A tyrosine in a surface loop is the landmark of this site, with the long CDR3 loop of the starting nanobody gathered around it. The target is a DNA helicase from the plant order Lamiales, or possibly one domain of it. Every structure and binding effect described here is computed, and none is measured.

Target sequence: MKTKIRKYEVAVNSHELYGVFVDDEEIETLVTCYPTSVNDWINNTEALNECRLHRLIVGLDVEWRPTFKANSIQPLATLQLCVGKSCLIFQIIHAKRIPSQLKKFLGDPDYTFVGVGIENDVRKLRNDYGLKVADTRDLRSWAAKELDRKELGRSSLKVLAGEVLGEDLAKPTNITLSSWDNRSLTKAQVSYACLDAYFSFEIGRQLSAWY

Starting nanobody: EVQLVESGGGLVQAGGSLRLFCAASGFTFSSSTRAWLRQAPGKRREWVADIDYDGDTFYADSVKDRFTISRDNAKNTVSLQMNSLKPEDTAIYFCARQRPLLFFRPRGPEELFAYWGQGTQVTVSS

Predicted structure:
Amino acid sequence: MKTKIRKYEVAVNSHELYGVFVDDEEIETLVTCYPTSVNDWINNTEALNECRLHRLIVGLDVEWRPTFKANSIQPLATLQLCVGKSCLIFQIIHAKRIPSQLKKFLGDPDYTFVGVGIENDVRKLRNDYGLKVADTRDLRSWAAKELDRKELGRSSLKVLAGEVLGEDLAKPTNITLSSWDNRSLTKAQVSYACLDAYFSFEIGRQLSAWY
Amino acid sequence: EVQLVESGGGLVQAGGSLRLFCAASGFTFSSSTRAWLRQAPGKRREWVADIDYDGDTFYADSVKDRFTISRDNAKNTVSLQMNSLKPEDTAIYFCARQRPLLFFRPRGPEELFAYWGQGTQVTVSS
């Protein structure tokens, strides 16, 4: 698996736009802390997927600043949402308010949000920001059931990417344990966050196609 | 008014080298991604290389490891060092800059890049 990232020049200050490439396929990635840009991403994503909104699959992932102090609580710094080749990285820790369309989107019972260990992410979204996610499915248990392989119920996103997609997803520790609460994300952080959400989406899409 | 002027083209034998230059003038945008594109006879314009405002470089697979894009911000120039030239590199070479986007990335390189110069002919003989 070959990855690249390109940062595009934008005329506005409300967001950044990147292309995250996986084997020459581009995932268009929007990075923002502005509620209006989040709402625009959601509206566009729903418009592009109008024919499948009754069963939409959304890759969901989160990041926060790591701490090793026992009583240190770090709120979620970023929320990633991926549908198809479109990814949002919302720097929720820097947002002035929770976008209204985000509440609606996460709360839509027709949408299935997928990820590895997604219940912990959803719990943290609720605890840190009061956000509720109506319908979730953990990729581990889903893959274990659909492939009749119980060992996948305890596997990582990296293992599932290999088993379901045949892709070798890198998980570098220096990025995993990086400062996700910084105002400016590095290209490496953007690529990492996008790929985790994208592979969550793509694994979920593949598993749903096996119905 | 933005103006881009390409220079440095010419006739060279296969295996040879050329260095192209792009001089820019005018003030339309606060930062720039600069690019080289090329158009062979009877073909569509194709992206060759670009250098973003952070200084990161990107190359088409057909020219990777043979071409090097660089920029001189003090002189407002971009250059393309072309080594190990092949007959298939024969084309008119154009300098461009990225059009600042709003929300979406356009689908084709002509929509992503704007402010084309007149071009400079590169001919690689066998």

Residues are numbered sequentially along each chain, not by an antibody scheme. The tyrosine is target Y8, flanked by the basic R6 and K7 and the acidic E9. Each round changes binder residues in the best design so far.

## Round 1

Problem: Is the R105→K + L112→N variant better, worse or the same as the starting design?

Solution: Far worse, by prediction. In the starting CDR3, R105 forms a salt bridge with target E26 and a hydrogen bond to target Y8, while L112 rests against that tyrosine. The variant cannot be placed reliably, so neither change can be singled out.

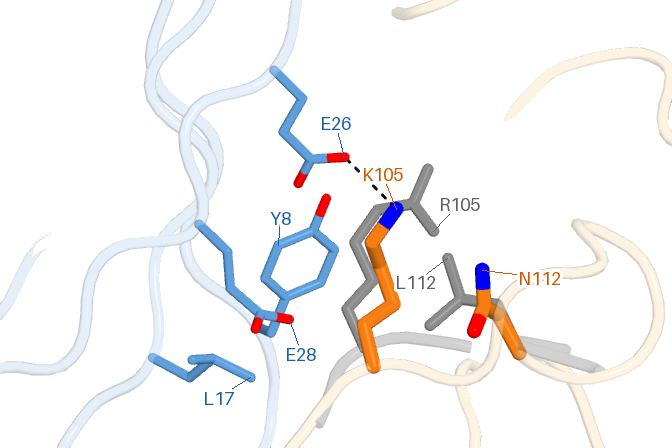
R105→K + L112→N near target Y8, L17, E26 and E28, with old side chains gray, new ones orange and target residues blue. Throughout, dashed lines are the polar contacts of just the one model drawn; the text counts only contacts that most of the models share.

## Round 2

Problem: Would swapping in the T33→N variant improve our binder?

Solution: Yes, an improvement is predicted. In CDR1, T33 only grazes target E9, whereas N33 hydrogen-bonds to the backbone of target K7 and uses its own backbone to bond with E9. The amide probably has the reach and geometry to meet the target's main chain. N33 is carried forward.

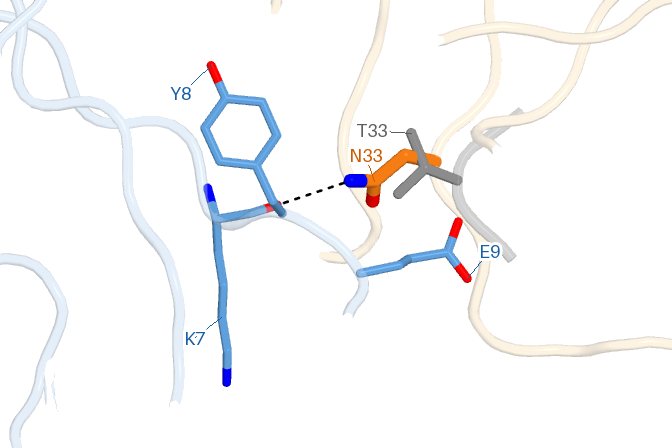
T33→N beside target K7, Y8 and E9.

## Round 3

Problem: Is N33→Q + Y53→F predicted to improve on the best design so far?

Solution: No, it is a large step backward. Binder Q33, one carbon longer, loses the hydrogen bonds to target K7 and E9. In CDR2, F53 still lies against K7 but has no hydroxyl to bond with it. Either loss could contribute.

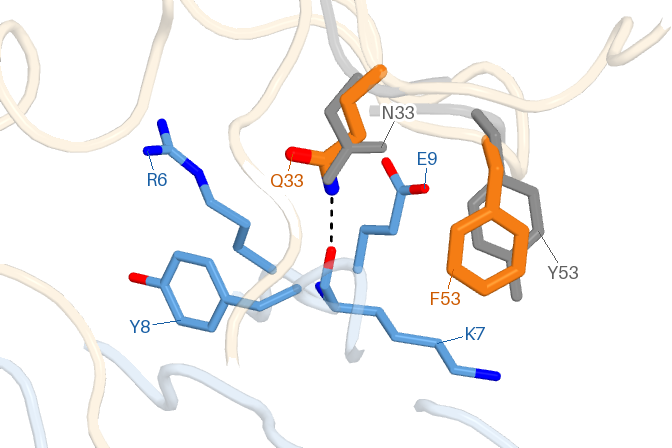
N33→Q + Y53→F with target R6, K7, Y8 and E9.

## Round 4

Problem: Should we worry about what S31→N + D50→W does to binding?

Solution: Yes, binding is predicted to worsen. CDR1 position 31 hardly meets target E9 with either side chain. In CDR2, D50 gives up its salt bridge to target R6, and the tryptophan leans on target R6 and Y8 instead. Bulk may be a poor substitute for a charge pair, though the changes are not tested separately.

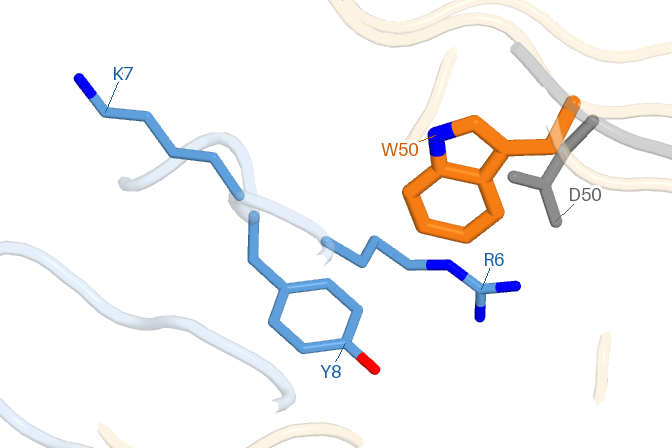
D50→W beside target R6, K7 and Y8.

## Round 5

Problem: What is the verdict on Q98→R + L102→Q: a help, a hindrance or neither?

Solution: A major hindrance, in the model. In CDR3, Q98 sits against target Y8 and E9 and bonds to the E9 backbone, while the backbone of L102 bonds to target H15. No dependable arrangement emerges for the variant, so its contacts cannot explain the decline.

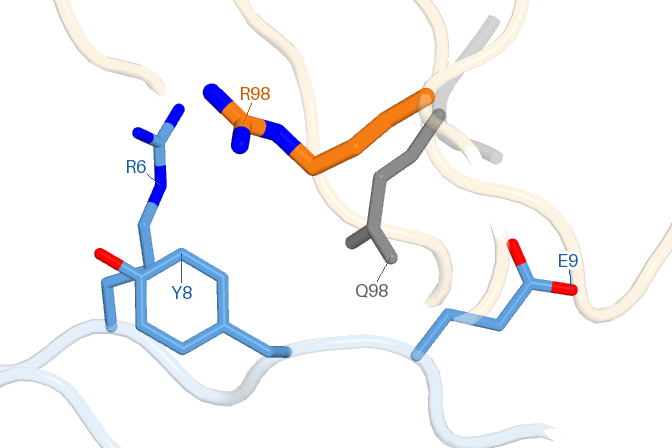
Q98→R near target R6, Y8 and E9.

## Round 6

Problem: Should we expect F103→L to boost binding?

Solution: No, expect about the same. F103 in CDR3 nestles among target H15, L30, D40 and W41, and leucine keeps all but W41. A smaller hydrophobic side chain seems sufficient here, but with no gain, F103 stays.

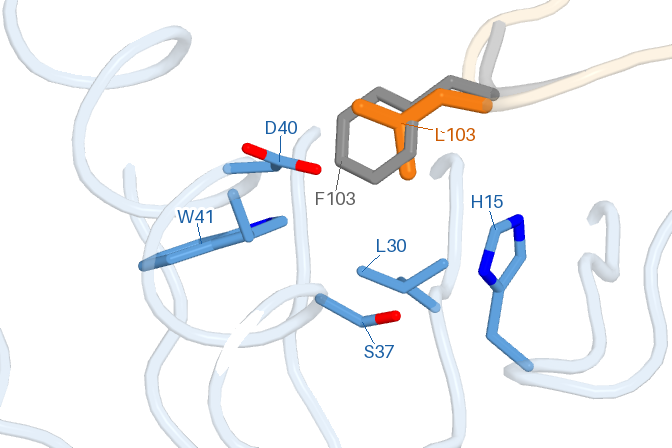
F103→L among target H15, L30, S37, D40 and W41.

## Round 7

Problem: Is the D52→R variant better, worse or the same as the best design so far?

Solution: Worse, by prediction. D52 in CDR2 forms a salt bridge with target K187. With arginine, the nanobody sits differently, and R52 hydrogen-bonds to target S14 and T36. Reversing the charge opposite a lysine probably disfavors the original arrangement.

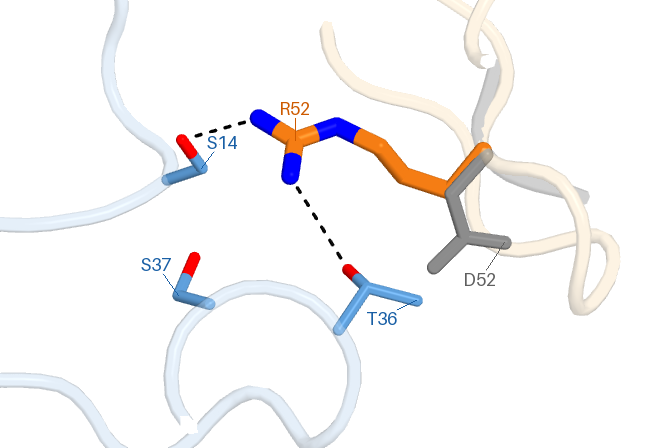
D52→R near target S14, T36 and S37, with the old binder laid onto the new pose.

## Round 8

Problem: Would adopting Y53→L + R97→N improve our binder?

Solution: No, a large setback is predicted. Binder Y53 touches and hydrogen-bonds to target K7, and R97 in CDR3 forms a salt bridge with target E9. Neither replacement keeps a lasting contact. Both polar interactions disappear together, so their separate costs are unknown.

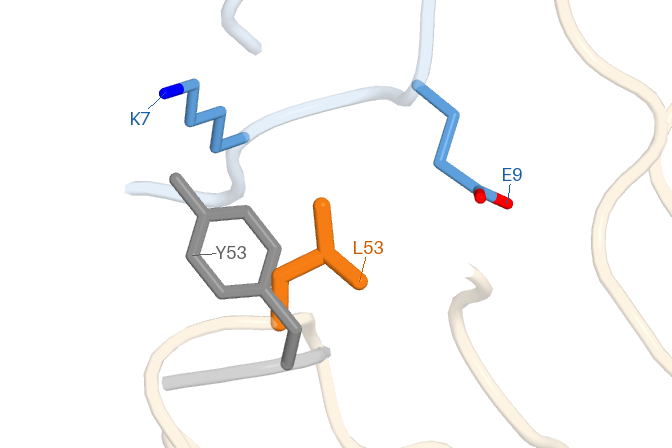
Y53→L near target K7 and E9.

## Round 9

Problem: Is Y53→S + L102→I predicted to improve on the best design so far?

Solution: Yes, it is an improvement. Binder S53 lets go of target K7, but neighboring D52 gains a hydrogen bond to the K7 backbone. Binder I102 keeps the backbone bond to target H15 and adds contact with target V12, which may suit its branched, nonpolar shape. Elsewhere, binder F103 shifts from target H15 to N44, and binder R105 leaves target Y8. The credit cannot be divided, and both changes are carried forward.

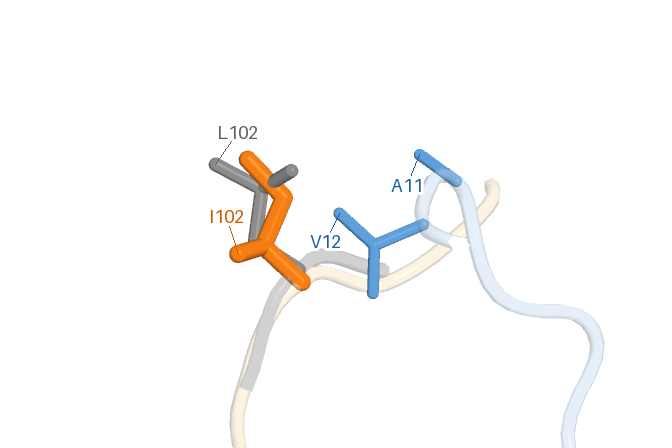
L102→I beside target A11 and V12.

## Round 10

Problem: Is R105→T + A114→G any cause for concern?

Solution: No, it seems to leave predicted binding alone. Neither CDR3 position holds a steady contact before or after. Binder R105 engages the target in the starting design but no longer does, which may explain the tolerance. Neither change is kept.

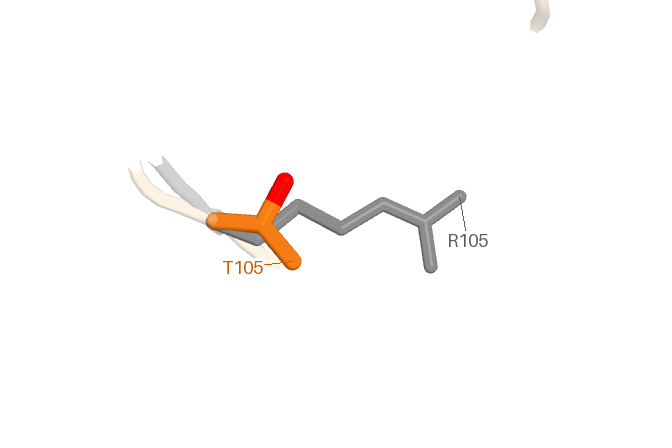
R105→T, with no target residue close enough to draw.

## Round 11

Problem: Does P106→G count as a help, a hindrance or neither?

Solution: A hindrance, in the model. Neither residue at this CDR3 position stays in touch with the target, so direct contacts do not explain it. Glycine is much more flexible than proline and may loosen the loop, in which F103 slips from target N44 back to H15.

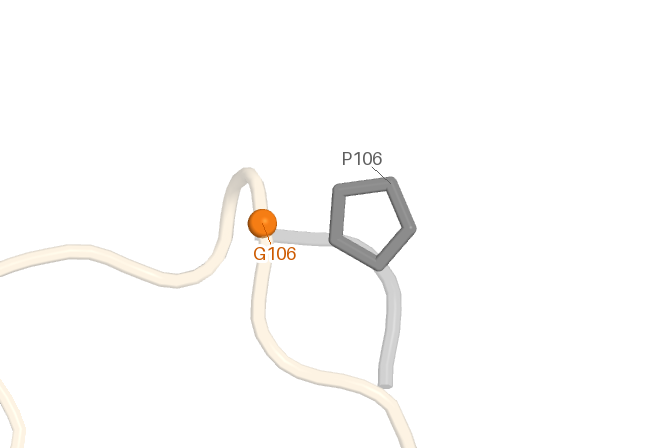
P106→G, with the old binder laid onto the new pose and no target residue close enough to draw.

## Round 12

Problem: Should we expect a boost from Q98→W + F104→T?

Solution: No, expect a steep decline. Binder W98 lies against target R6 and Y8 but loses glutamine's bond to the target E9 backbone. Further along CDR3, F104 covers target Y8, L17, E28 and T29, a patch that the small threonine scarcely reaches. Both the missing bond and the lost packing may matter.

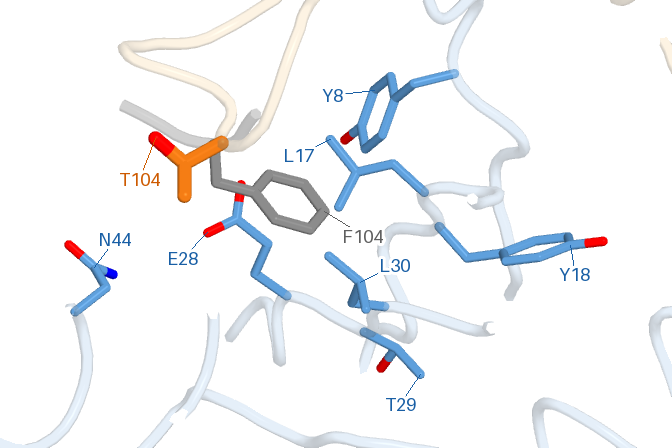
F104→T with surrounding target residues, including Y8, L17, E28 and T29.

## Round 13

Problem: Is the D54→I + L112→K variant better, worse or the same as the best design so far?

Solution: Far worse, by prediction. D54 in CDR2 forms a salt bridge with target K187, and binder L112 rests on target Y8. The variant has no trustworthy placement. Removing a paired charge and putting a charge into a nonpolar contact are both plausible causes.

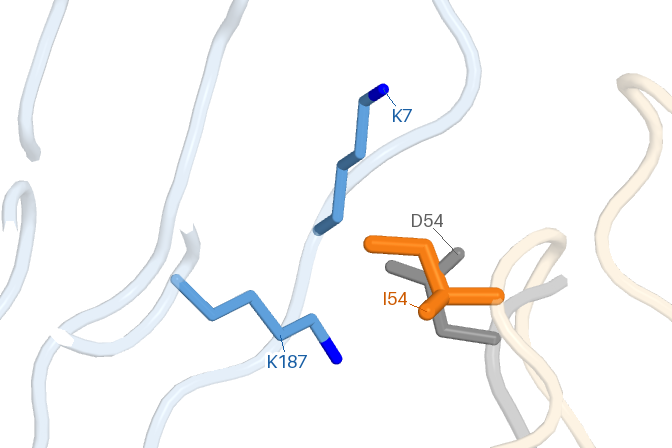
D54→I near target K7 and K187.

## Round 14

Problem: Would switching to A114→G alone improve our binder?

Solution: No, it is predicted to be a lateral move. Neither alanine nor glycine engages the target from this CDR3 position. That suggests R105→T is also roughly neutral in round 10, with no gain and loss cancelling out. Binder A114 stays.

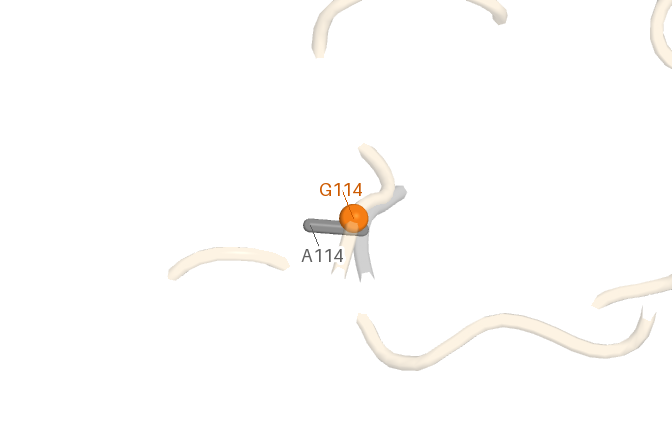
A114→G, with no target residue near enough to show.

## Round 15

Problem: Is F58→T predicted to improve on the best design so far?

Solution: No, it is a step backward. The ring of F58 in CDR2 spreads across target strand residues K4, I5, R6 and F21, while threonine only brushes K4 and R6. Binder D52 also loses its bond to the target K7 backbone, although binder D54 gains a salt bridge with K7. This surface appears to need a broad side chain.

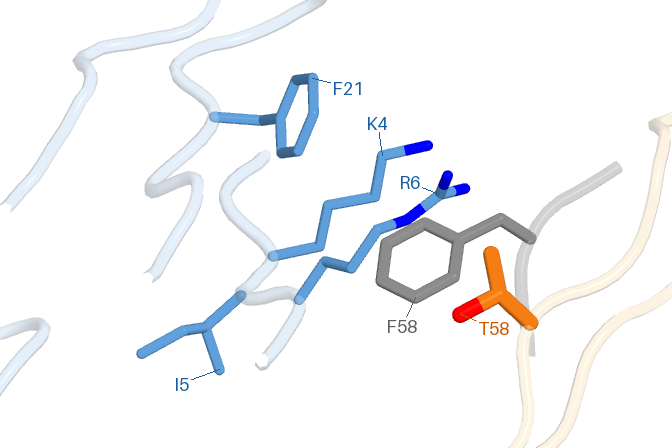
F58→T beside target K4, I5, R6 and F21.

## Round 16

Problem: Should we worry about the effect of D50→R + F104→Y?

Solution: Yes, binding is predicted to worsen greatly. Binder D50, the partner of target R6, takes on a like charge, and binder F104 gains a hydroxyl where it meets target Y8, L17, E28 and T29. Repulsion or crowding could be responsible, but the model settles on no convincing complex to tell them apart.

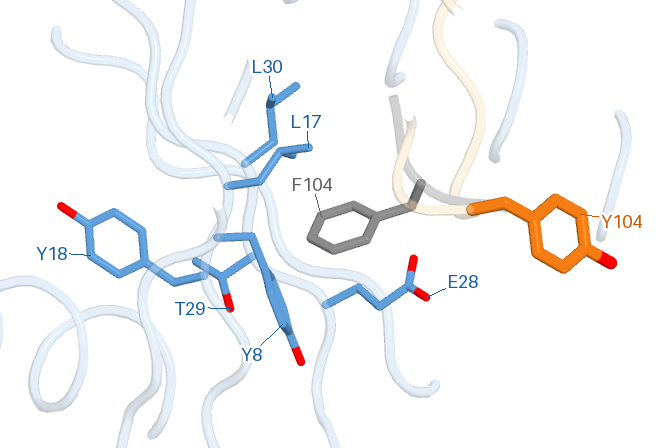
F104→Y among target Y8, L17, Y18, E28, T29 and L30.

## Round 17

Problem: What is the verdict on F58→W + Q98→I: a help, a hindrance or neither?

Solution: A severe hindrance, as computed. Binder W58 keeps target K4 and R6 but loses I5 and F21, and binder I98 lacks the amide that bonds to the target E9 backbone. Binder N33 also loses its bond to E9, while I102 and L112 come away from target V12 and Y8. The disturbance seems to spread, and its source cannot be pinned on either change.

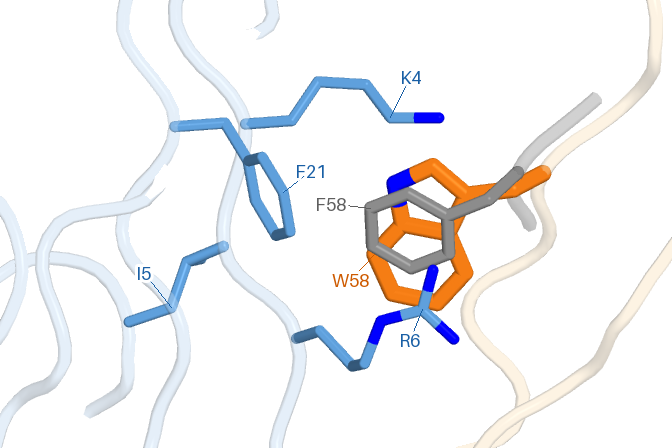
F58→W beside target K4, I5, R6 and F21.

## What this target wants

The overall best design carries T33→N + Y53→S + L102→I. It is predicted to be far better than the start, with moderate confidence in the modelled interface.

Final nanobody: EVQLVESGGGLVQAGGSLRLFCAASGFTFSSSNRAWLRQAPGKRREWVADIDSDGDTFYADSVKDRFTISRDNAKNTVSLQMNSLKPEDTAIYFCARQRPLIFFRPRGPEELFAYWGQGTQVTVSS

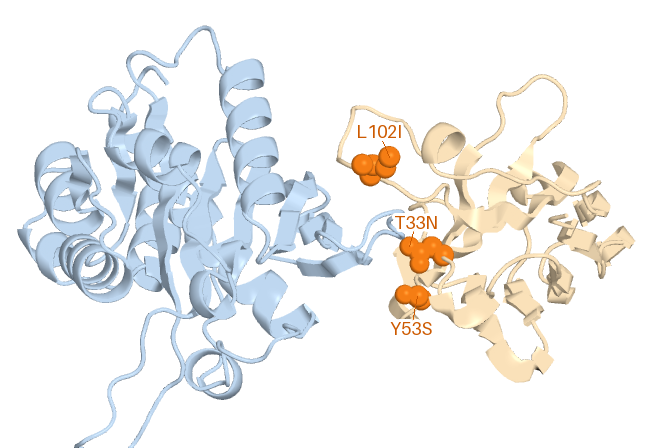
The whole final complex, with the target pale blue, the binder pale orange and the side chains that differ from the start as orange spheres.

The predictions favor a binder that hydrogen-bonds along the target's main chain from K7 to A11, using binder N33, D52, Q98 and the backbone of L101. Asparagine at 33 is the only gain shown by a single change. They also favor complementary charges: binder D50 facing target R6, binder D52, D54 and D56 around target K187, and binder R97 facing target E9. Of these, only D52 is tested alone.

For packing, the favored binder has F58 on the target's strands and nonpolar L101, F104 and L112 around target Y8. It has isoleucine at 102 against target V12, together with serine at 53, and either phenylalanine or leucine at 103. In this setting, binder positions 105 and 114 tolerate smaller residues.

The predictions argue against reversing the binder's charge at 52, shrinking 58 to threonine, or replacing P106 with glycine, even though that proline makes no steady contact. Every variant that alters binder 50, 54, 97, 98, 104 or 112 also fares worse, always alongside another change, so treat those positions with caution.